Designing a nanobody against a DUF1330 domain-containing protein

The target is a DUF1330 domain-containing protein from Hyphomicrobiales.

Target sequence: MPALVIAEVRPRAAEKLGEYSAAAASTIAAFGGEFVHRGKFVEALSGSTTGHGLGIIRFPDLQAAKDWFMSPEYQAIAPLREEAADMSFRLYEVAG

Starting nanobody: QVQLVESGGGLVQAGGSLRLSCAASGFTFEVVGDGWYRQAPGKQRELVAAIFRETFPLYADFVEGRFTISRGNAKNTVYLQMNSLSVEDTAVYYCATVELLDYWDFQMYWGQGTQVTVSS

Structure prediction before any mutation:
């Protein structure tokens, strides 16, 4: 069953976010993952929201996604992530 | 027409050294990251080392200080110096490059791979 990691991103420093994104992509690729979509917030169509950037990352399965997130390689860029943005990550299993 | 061309692979005895090179061209926007990956038969592709614009390089734990990634910015070339090679390092090695179009819009490119074979 494929897995999706949904990242919600409120940028703090755009240049650092670019560097974080490159580093994150490198670590994601090592676990068979890939960004399938990235989005910038435009507007709420209904309800209210603070608006966040969107990253959608697909992994082969839940274990690959968990292994990536906990990997030494990814954790090494966590300080850069914190400088770059407020981010939250949610993990989903999807029908394949 | 982004092109990444690896070179420097080959056959080497255990304990030996190799230097891999990746020549990159054809980018329209800023290159912000370069890396080396490897894949042995029947195994998942794994990160070996990556280098970015202003941050420290990342190395996989299995590297254990034996490999060094470096960049020749003037020549758009990325190197991987591999020392103290063992049979477990046998794999196809790929270079990869990240082009940043916008802070949230980036593209990753891959080379064709170069074989490294370490004999005991």
């Amino acid at each position: 069953m494929p897995a999706l990691v949904i990242a919600e991103v409120r940028p703090r420093a755009a240049e650092k976010l670019g560097e974080y994104s490159a580093a994150a992509a490198s670590t994601i690729a090592a676990f068979g993952g890939e960004f399938v979509h990235r989005g910038k917030f435009v507007e709420a169509l209904s309800g209210s929201t603070t608006g966040h950037g969107l990253g959608i990352i697909r992994f082969p399965d839940l274990q690959a996604a968990k292994d990536w997130f906990m990997s030494p390689e990814y954790q090494a860029i966590a300080p850069l992530r914190e400088e770059a943005a407020d981010m939250s990550f949610r993990l989903y299993e999807v029908a394949g | 027409q982004v092109q990444l061309v690896e070179s420097g692979g080959g056959l080497v005895q255990a304990g030996g050294s190799l230097r891999l090179s990746c020549a990159a061209s054809g980018f329209t926007f800023e290159v912000v990251g370069d890396g080396w990956y490897r894949q042995a038969p029947g195994k998942q592709r794994e990160l070996v080392a990556a280098i970015f614009r202003e941050t420290f390089p990342l190395y996989a734990d299995f590297v254990e200080g034996r490999f060094t990634i470096s960049r020749g910015n003037a020549k758009n070339t990325v190197y991987l110096q591999m020392n103290s090679l063992s049979v477990e390092d046998t794999a196809v090695y790929y270079c990869a490059t990240v082009e940043l179009l916008d802070y949230w819009d980036f593209q990753m490119y891959w080379g064709q791979g170069t074989q490294v074979t370490v004999s005991s």

Nothing here is measured; every structure and outcome is a computed prediction.

Step 1. When introduced into the binder's CDR1, G33L is predicted to impair binding. The glycine has no steady contact with the target, and with leucine the complex cannot be modelled with confidence. The position may lack room for a large side chain, or may need glycine's backbone freedom. The starting sequence remains the working design.

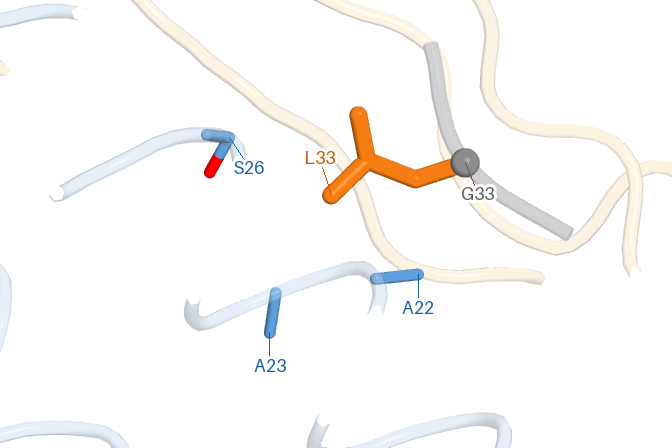
G33L near target A22, A23 and S26, with the old residue in gray, the new one in orange and target residues in blue. Dashes in these pictures mark polar contacts in a single prediction; the text goes by what most predictions agree on, which may be fewer bonds.

Step 2. The V32A variant's affinity is estimated to be higher than that of the working design. Both side chains only graze target A22 from CDR1, so direct contact does not explain the gain. Elsewhere, binder Y103 gains a backbone hydrogen bond to target S21 while some contacts with target E19 and K40 are lost, suggesting that the smaller residue lets the loops settle differently. V32A is kept.

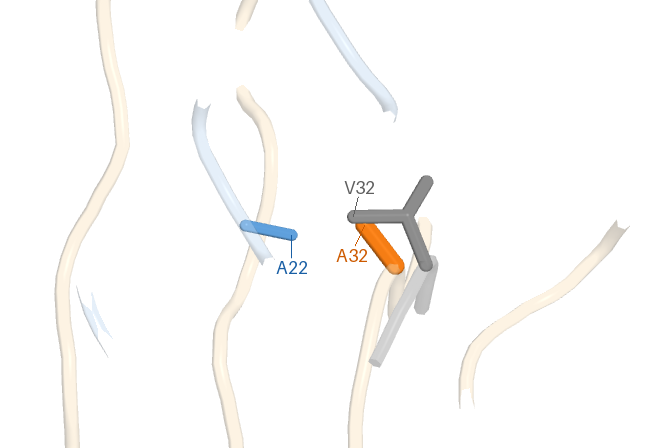
V32A beside target A22.

Step 3. The binder with G33L and L58I is predicted to underperform the working design by a wide margin. Beforehand, binder G33 brushes target A22, and L58 in CDR2 rests against target I77. The variant has no reliable placement on the target, and this step alone cannot divide the blame. Neither change is kept.

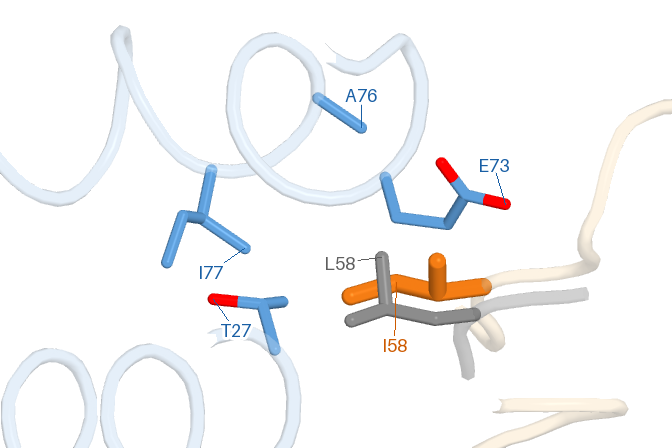
L58I with target T27, E73, A76 and I77.

Step 4. With F52L in CDR2, the binder is expected to perform far worse than the working design. Phenylalanine covers target A22 and A23, whereas leucine reaches only A23, and two CDR3 backbone hydrogen bonds also disappear. Alanines leave a shallow, nonpolar patch on a helix, which a broad ring probably covers better than a branched chain. F52 stays.

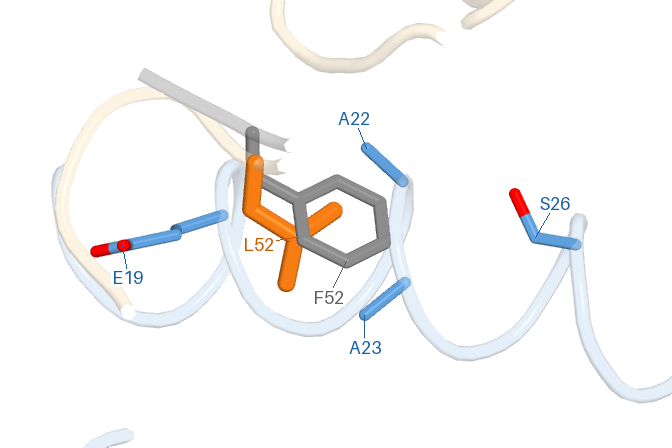
F52L with target E19, A22, A23 and S26.

Step 5. With L100R and F106Y in CDR3, predicted affinity falls sharply. Binder L100 lies against target G18, while arginine only skims E15, G18 and E19, forming no salt bridge with either glutamate. Tyrosine at 106 keeps the ring's contacts with target A25, F35 and R38 but loses S21. Either loss of packing could matter, and both changes are discarded.

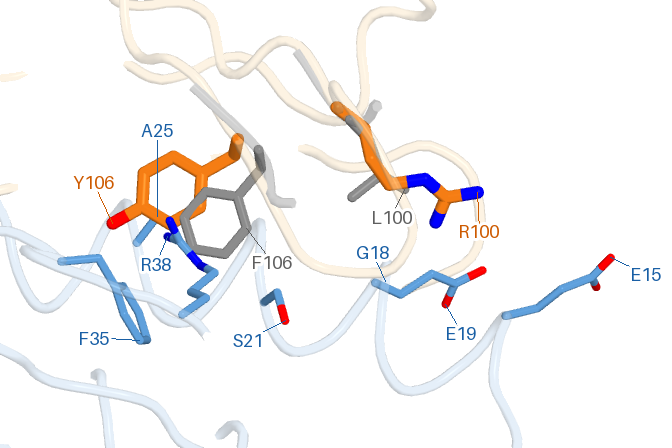
L100R and F106Y with target E15, G18, E19, S21, A25, F35 and R38.

Step 6. Introduced alone into the design carrying A32, G33L is predicted to impair binding severely. Glycine's light touch on target A22 again gives way to a complex that cannot be placed reliably. G33L is therefore enough to produce a loss like that of step 3, and G33 stays.

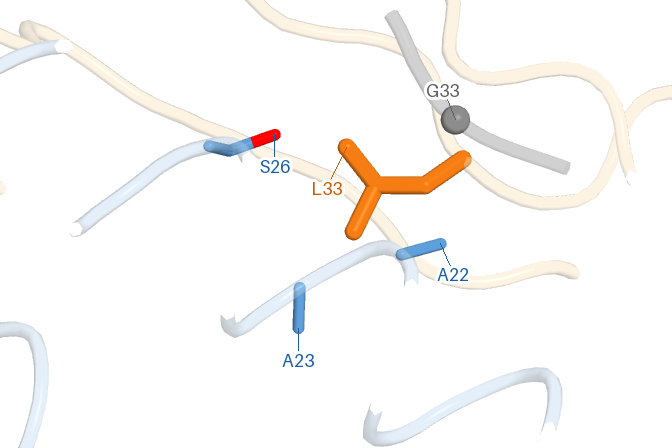
G33L with target A22, A23 and S26.

Step 7. The affinity of the variant with F52N and E54S is estimated to be lower than that of the working design. Asparagine gives up the ring's packing on target A22 and A23. Serine removes a like-charge approach to target E15, but also loses the packing and backbone hydrogen bond with target E19. The lost contacts seem to outweigh any electrostatic relief, and the pair is dropped.

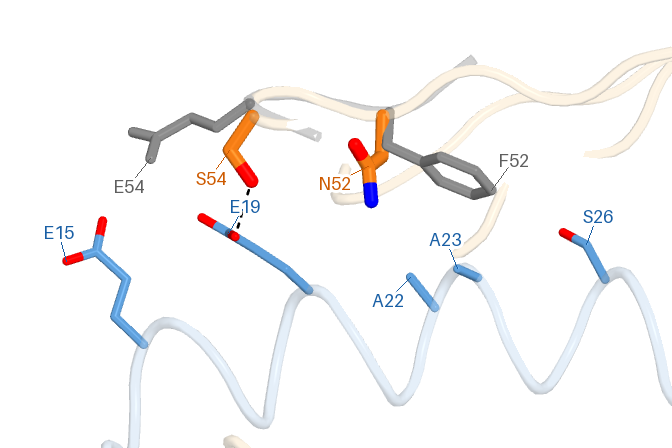
F52N and E54S with target E15, E19, A22, A23 and S26.

Step 8. The binder with L100S and F106D roughly matches the working design in predicted binding. Serine loses the contact with target G18. Aspartate trades aromatic packing for a hydrogen bond to target S21 and a salt bridge with target R38. Gains and losses may cancel, which hints that position 106 can work through polar contacts. The working design is unchanged.

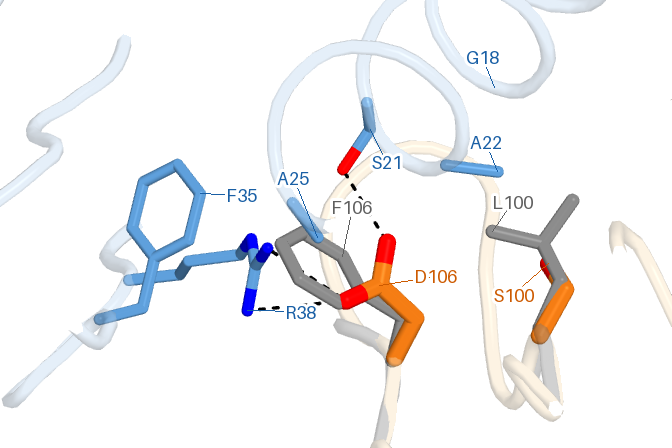
L100S and F106D with target G18, S21, A25, F35 and R38.

Step 9. With Y103D and F106T, the binder is predicted to outperform the working design. Binder position 103 exchanges its packing on target P11, A14 and L17 for a hydrogen bond between its backbone and that of target G18. Threonine sits against target S21 and hydrogen-bonds to R38. Between them, binder W104 gains packing on target L17 and a backbone hydrogen bond to S21. Smaller neighbours may let the tryptophan seat better, though neither change can be credited alone. Both are kept.

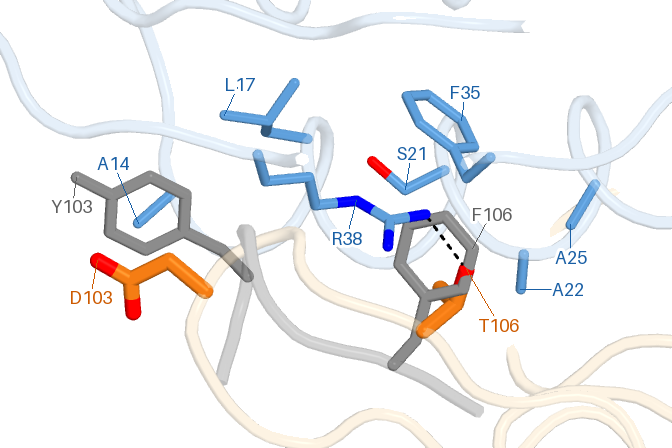
Y103D and F106T with target A14, L17, S21, A25, F35 and R38.

Step 10. The E54P variant's predicted affinity drops steeply. Proline still touches target E19, but the backbone hydrogen bond is gone, as is binder R53's salt bridge to that glutamate. Proline has no amide hydrogen and restricts the backbone, so it probably distorts this part of CDR2. E54 stays.

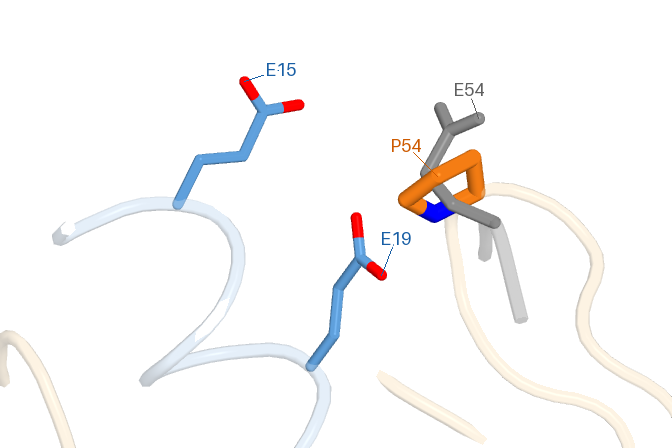
E54P with target E15 and E19.

Step 11. Introduced by itself, L100S is predicted to weaken binding greatly. The contact with target G18 vanishes, and binder R53 and E54 lose their bonds to target E19. Glycine leaves an open spot on a helix that leucine can cover and serine apparently cannot. The milder result in step 8 may reflect compensation by F106D or the different loop sequence. L100 stays.

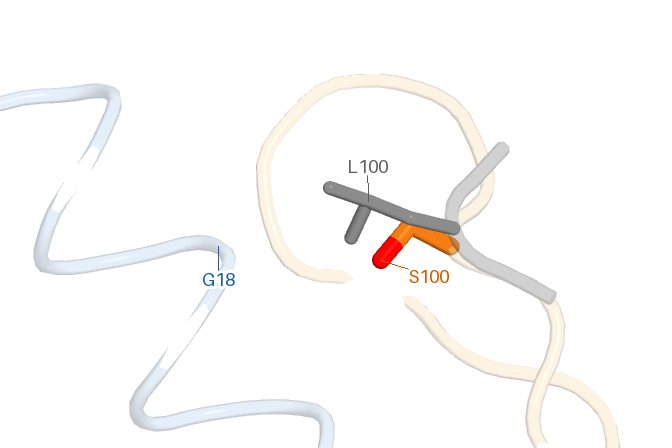
L100S beside target G18.

Step 12. The T106V variant's affinity is estimated to be close to that of the working design. Valine has threonine's shape without its hydroxyl, and it keeps the packing on target S21 while losing the hydrogen bond to target R38. That bond thus appears dispensable here. The working design keeps T106.

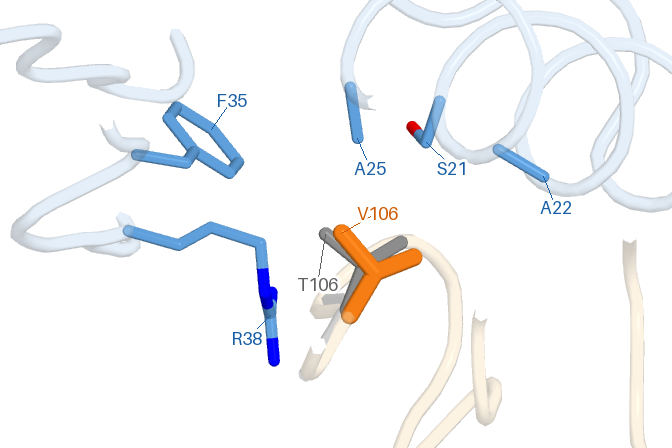
T106V with target S21, A22, A25, F35 and R38.

Step 13. The binder with L58I alone is predicted to underperform the working design. The side chain's contact moves from target I77 to target E73. Branching closer to the backbone seems to cost it a well-matched hydrophobic partner, even though its size is the same. L58 stays.

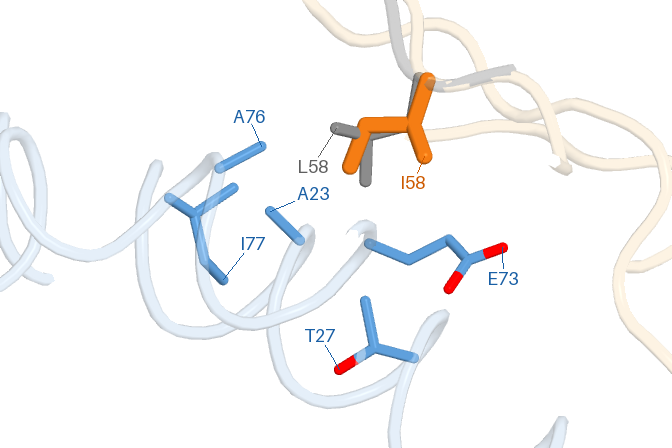
L58I with target A23, T27, E73, A76 and I77.

Step 14. With F56T in CDR2, the binder is expected to fall short of the working design. Phenylalanine leans on target A76, whereas threonine makes no lasting contact, probably because it is too short. Binder T55 gains a hydrogen bond to target E19, but this does not make up the difference. F56 stays.

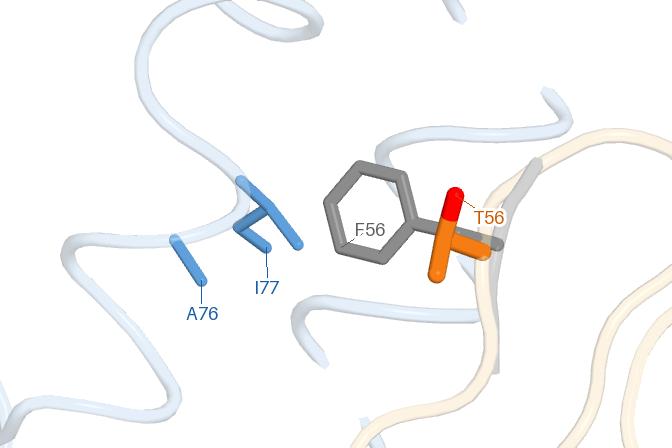
F56T with target A76 and I77.

Step 15. With A32L and T106N, computed affinity decreases greatly. Leucine now presses on target G18 and A22, and asparagine hydrogen-bonds to target S21 and R38. Meanwhile, binder F52 loses its packing on target S26, and binder R53 and E54 lose theirs on target E19. The new contacts may come at the price of displacing CDR2, although the two changes are not separated. Neither is kept.

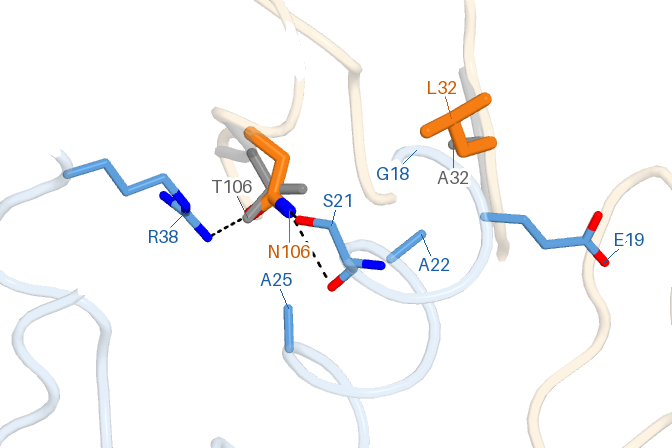
A32L and T106N with target G18, E19, S21, A22, A25 and R38.

Step 16. When introduced into CDR3, W104F is predicted to impair binding. Phenylalanine preserves the contacts with target V9, L17, R38 and L54, but loses target G55 and the backbone hydrogen bond to target S21. The larger indole likely fills this space between helix and strands more completely. W104 stays.

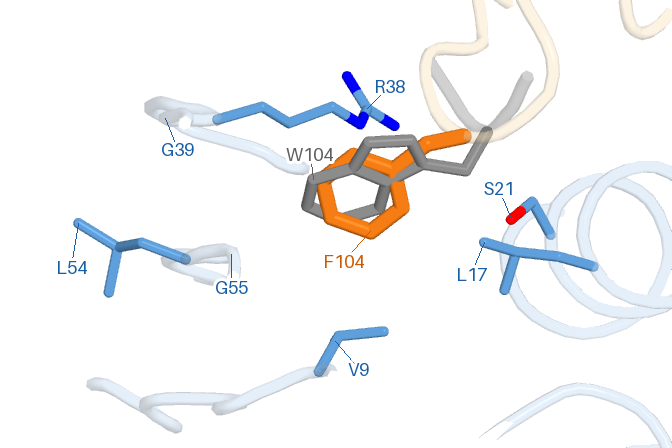
W104F with target V9, L17, S21, R38, L54 and G55.

Step 17. The F52D variant's affinity is estimated to be far below that of the working design. The ring lies across target A22, A23 and S26, and with aspartate no dependable model of the complex emerges. A short, charged side chain plausibly suits this largely nonpolar patch poorly. F52 stays.

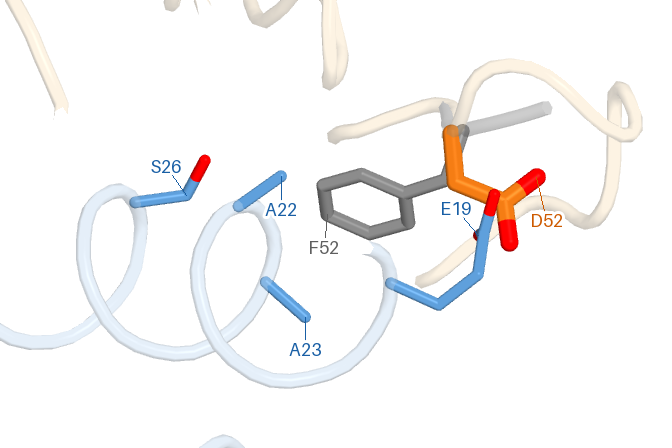
F52D laid onto the earlier design's pose, with target E19, A22, A23 and S26.

The best design overall carries V32A, Y103D and F106T. It is predicted to bind far better than the start, with moderate confidence in its modelled interface.

Final sequence: QVQLVESGGGLVQAGGSLRLSCAASGFTFEVAGDGWYRQAPGKQRELVAAIFRETFPLYADFVEGRFTISRGNAKNTVYLQMNSLSVEDTAVYYCATVELLDDWDTQMYWGQGTQVTVSS

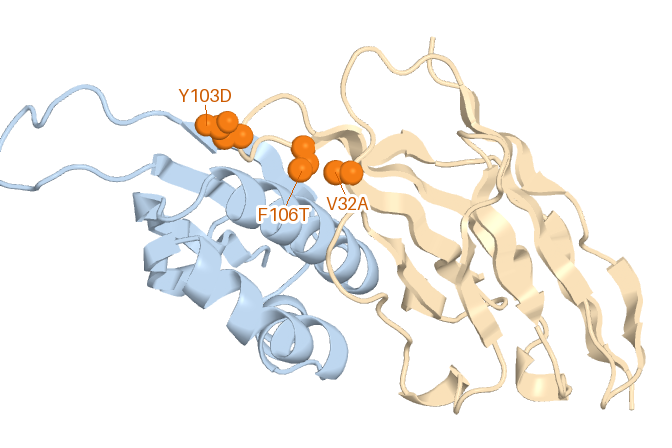
The whole final complex, with the target in pale blue, the binder in pale orange and side chains that differ from the start as orange spheres.

The predictions favor a binder that covers the small residues of the target helix around G18 to S26 with large hydrophobic side chains: leucine at binder position 100 and an aromatic ring at 52. On one side of that helix, they favor tryptophan at 104, reaching target V9, L17 and L54. On the other, they favor binder F56 and L58 against target A76 and I77. Binder R53 and the backbone at 54 and 55 hold target E19, while binder D105 pairs with target R38.

Around these anchors, the predictions favor smaller binder residues: alanine at 32, glycine at 33, and aspartate at 103 together with threonine or valine at 106. They disfavor leucine at 33, proline at 54, isoleucine at 58, and the smaller replacements tried at 52, 56, 100 and 104. Extra contacts bring no assured gain, particularly when CDR2 loses its packing on the helix in exchange.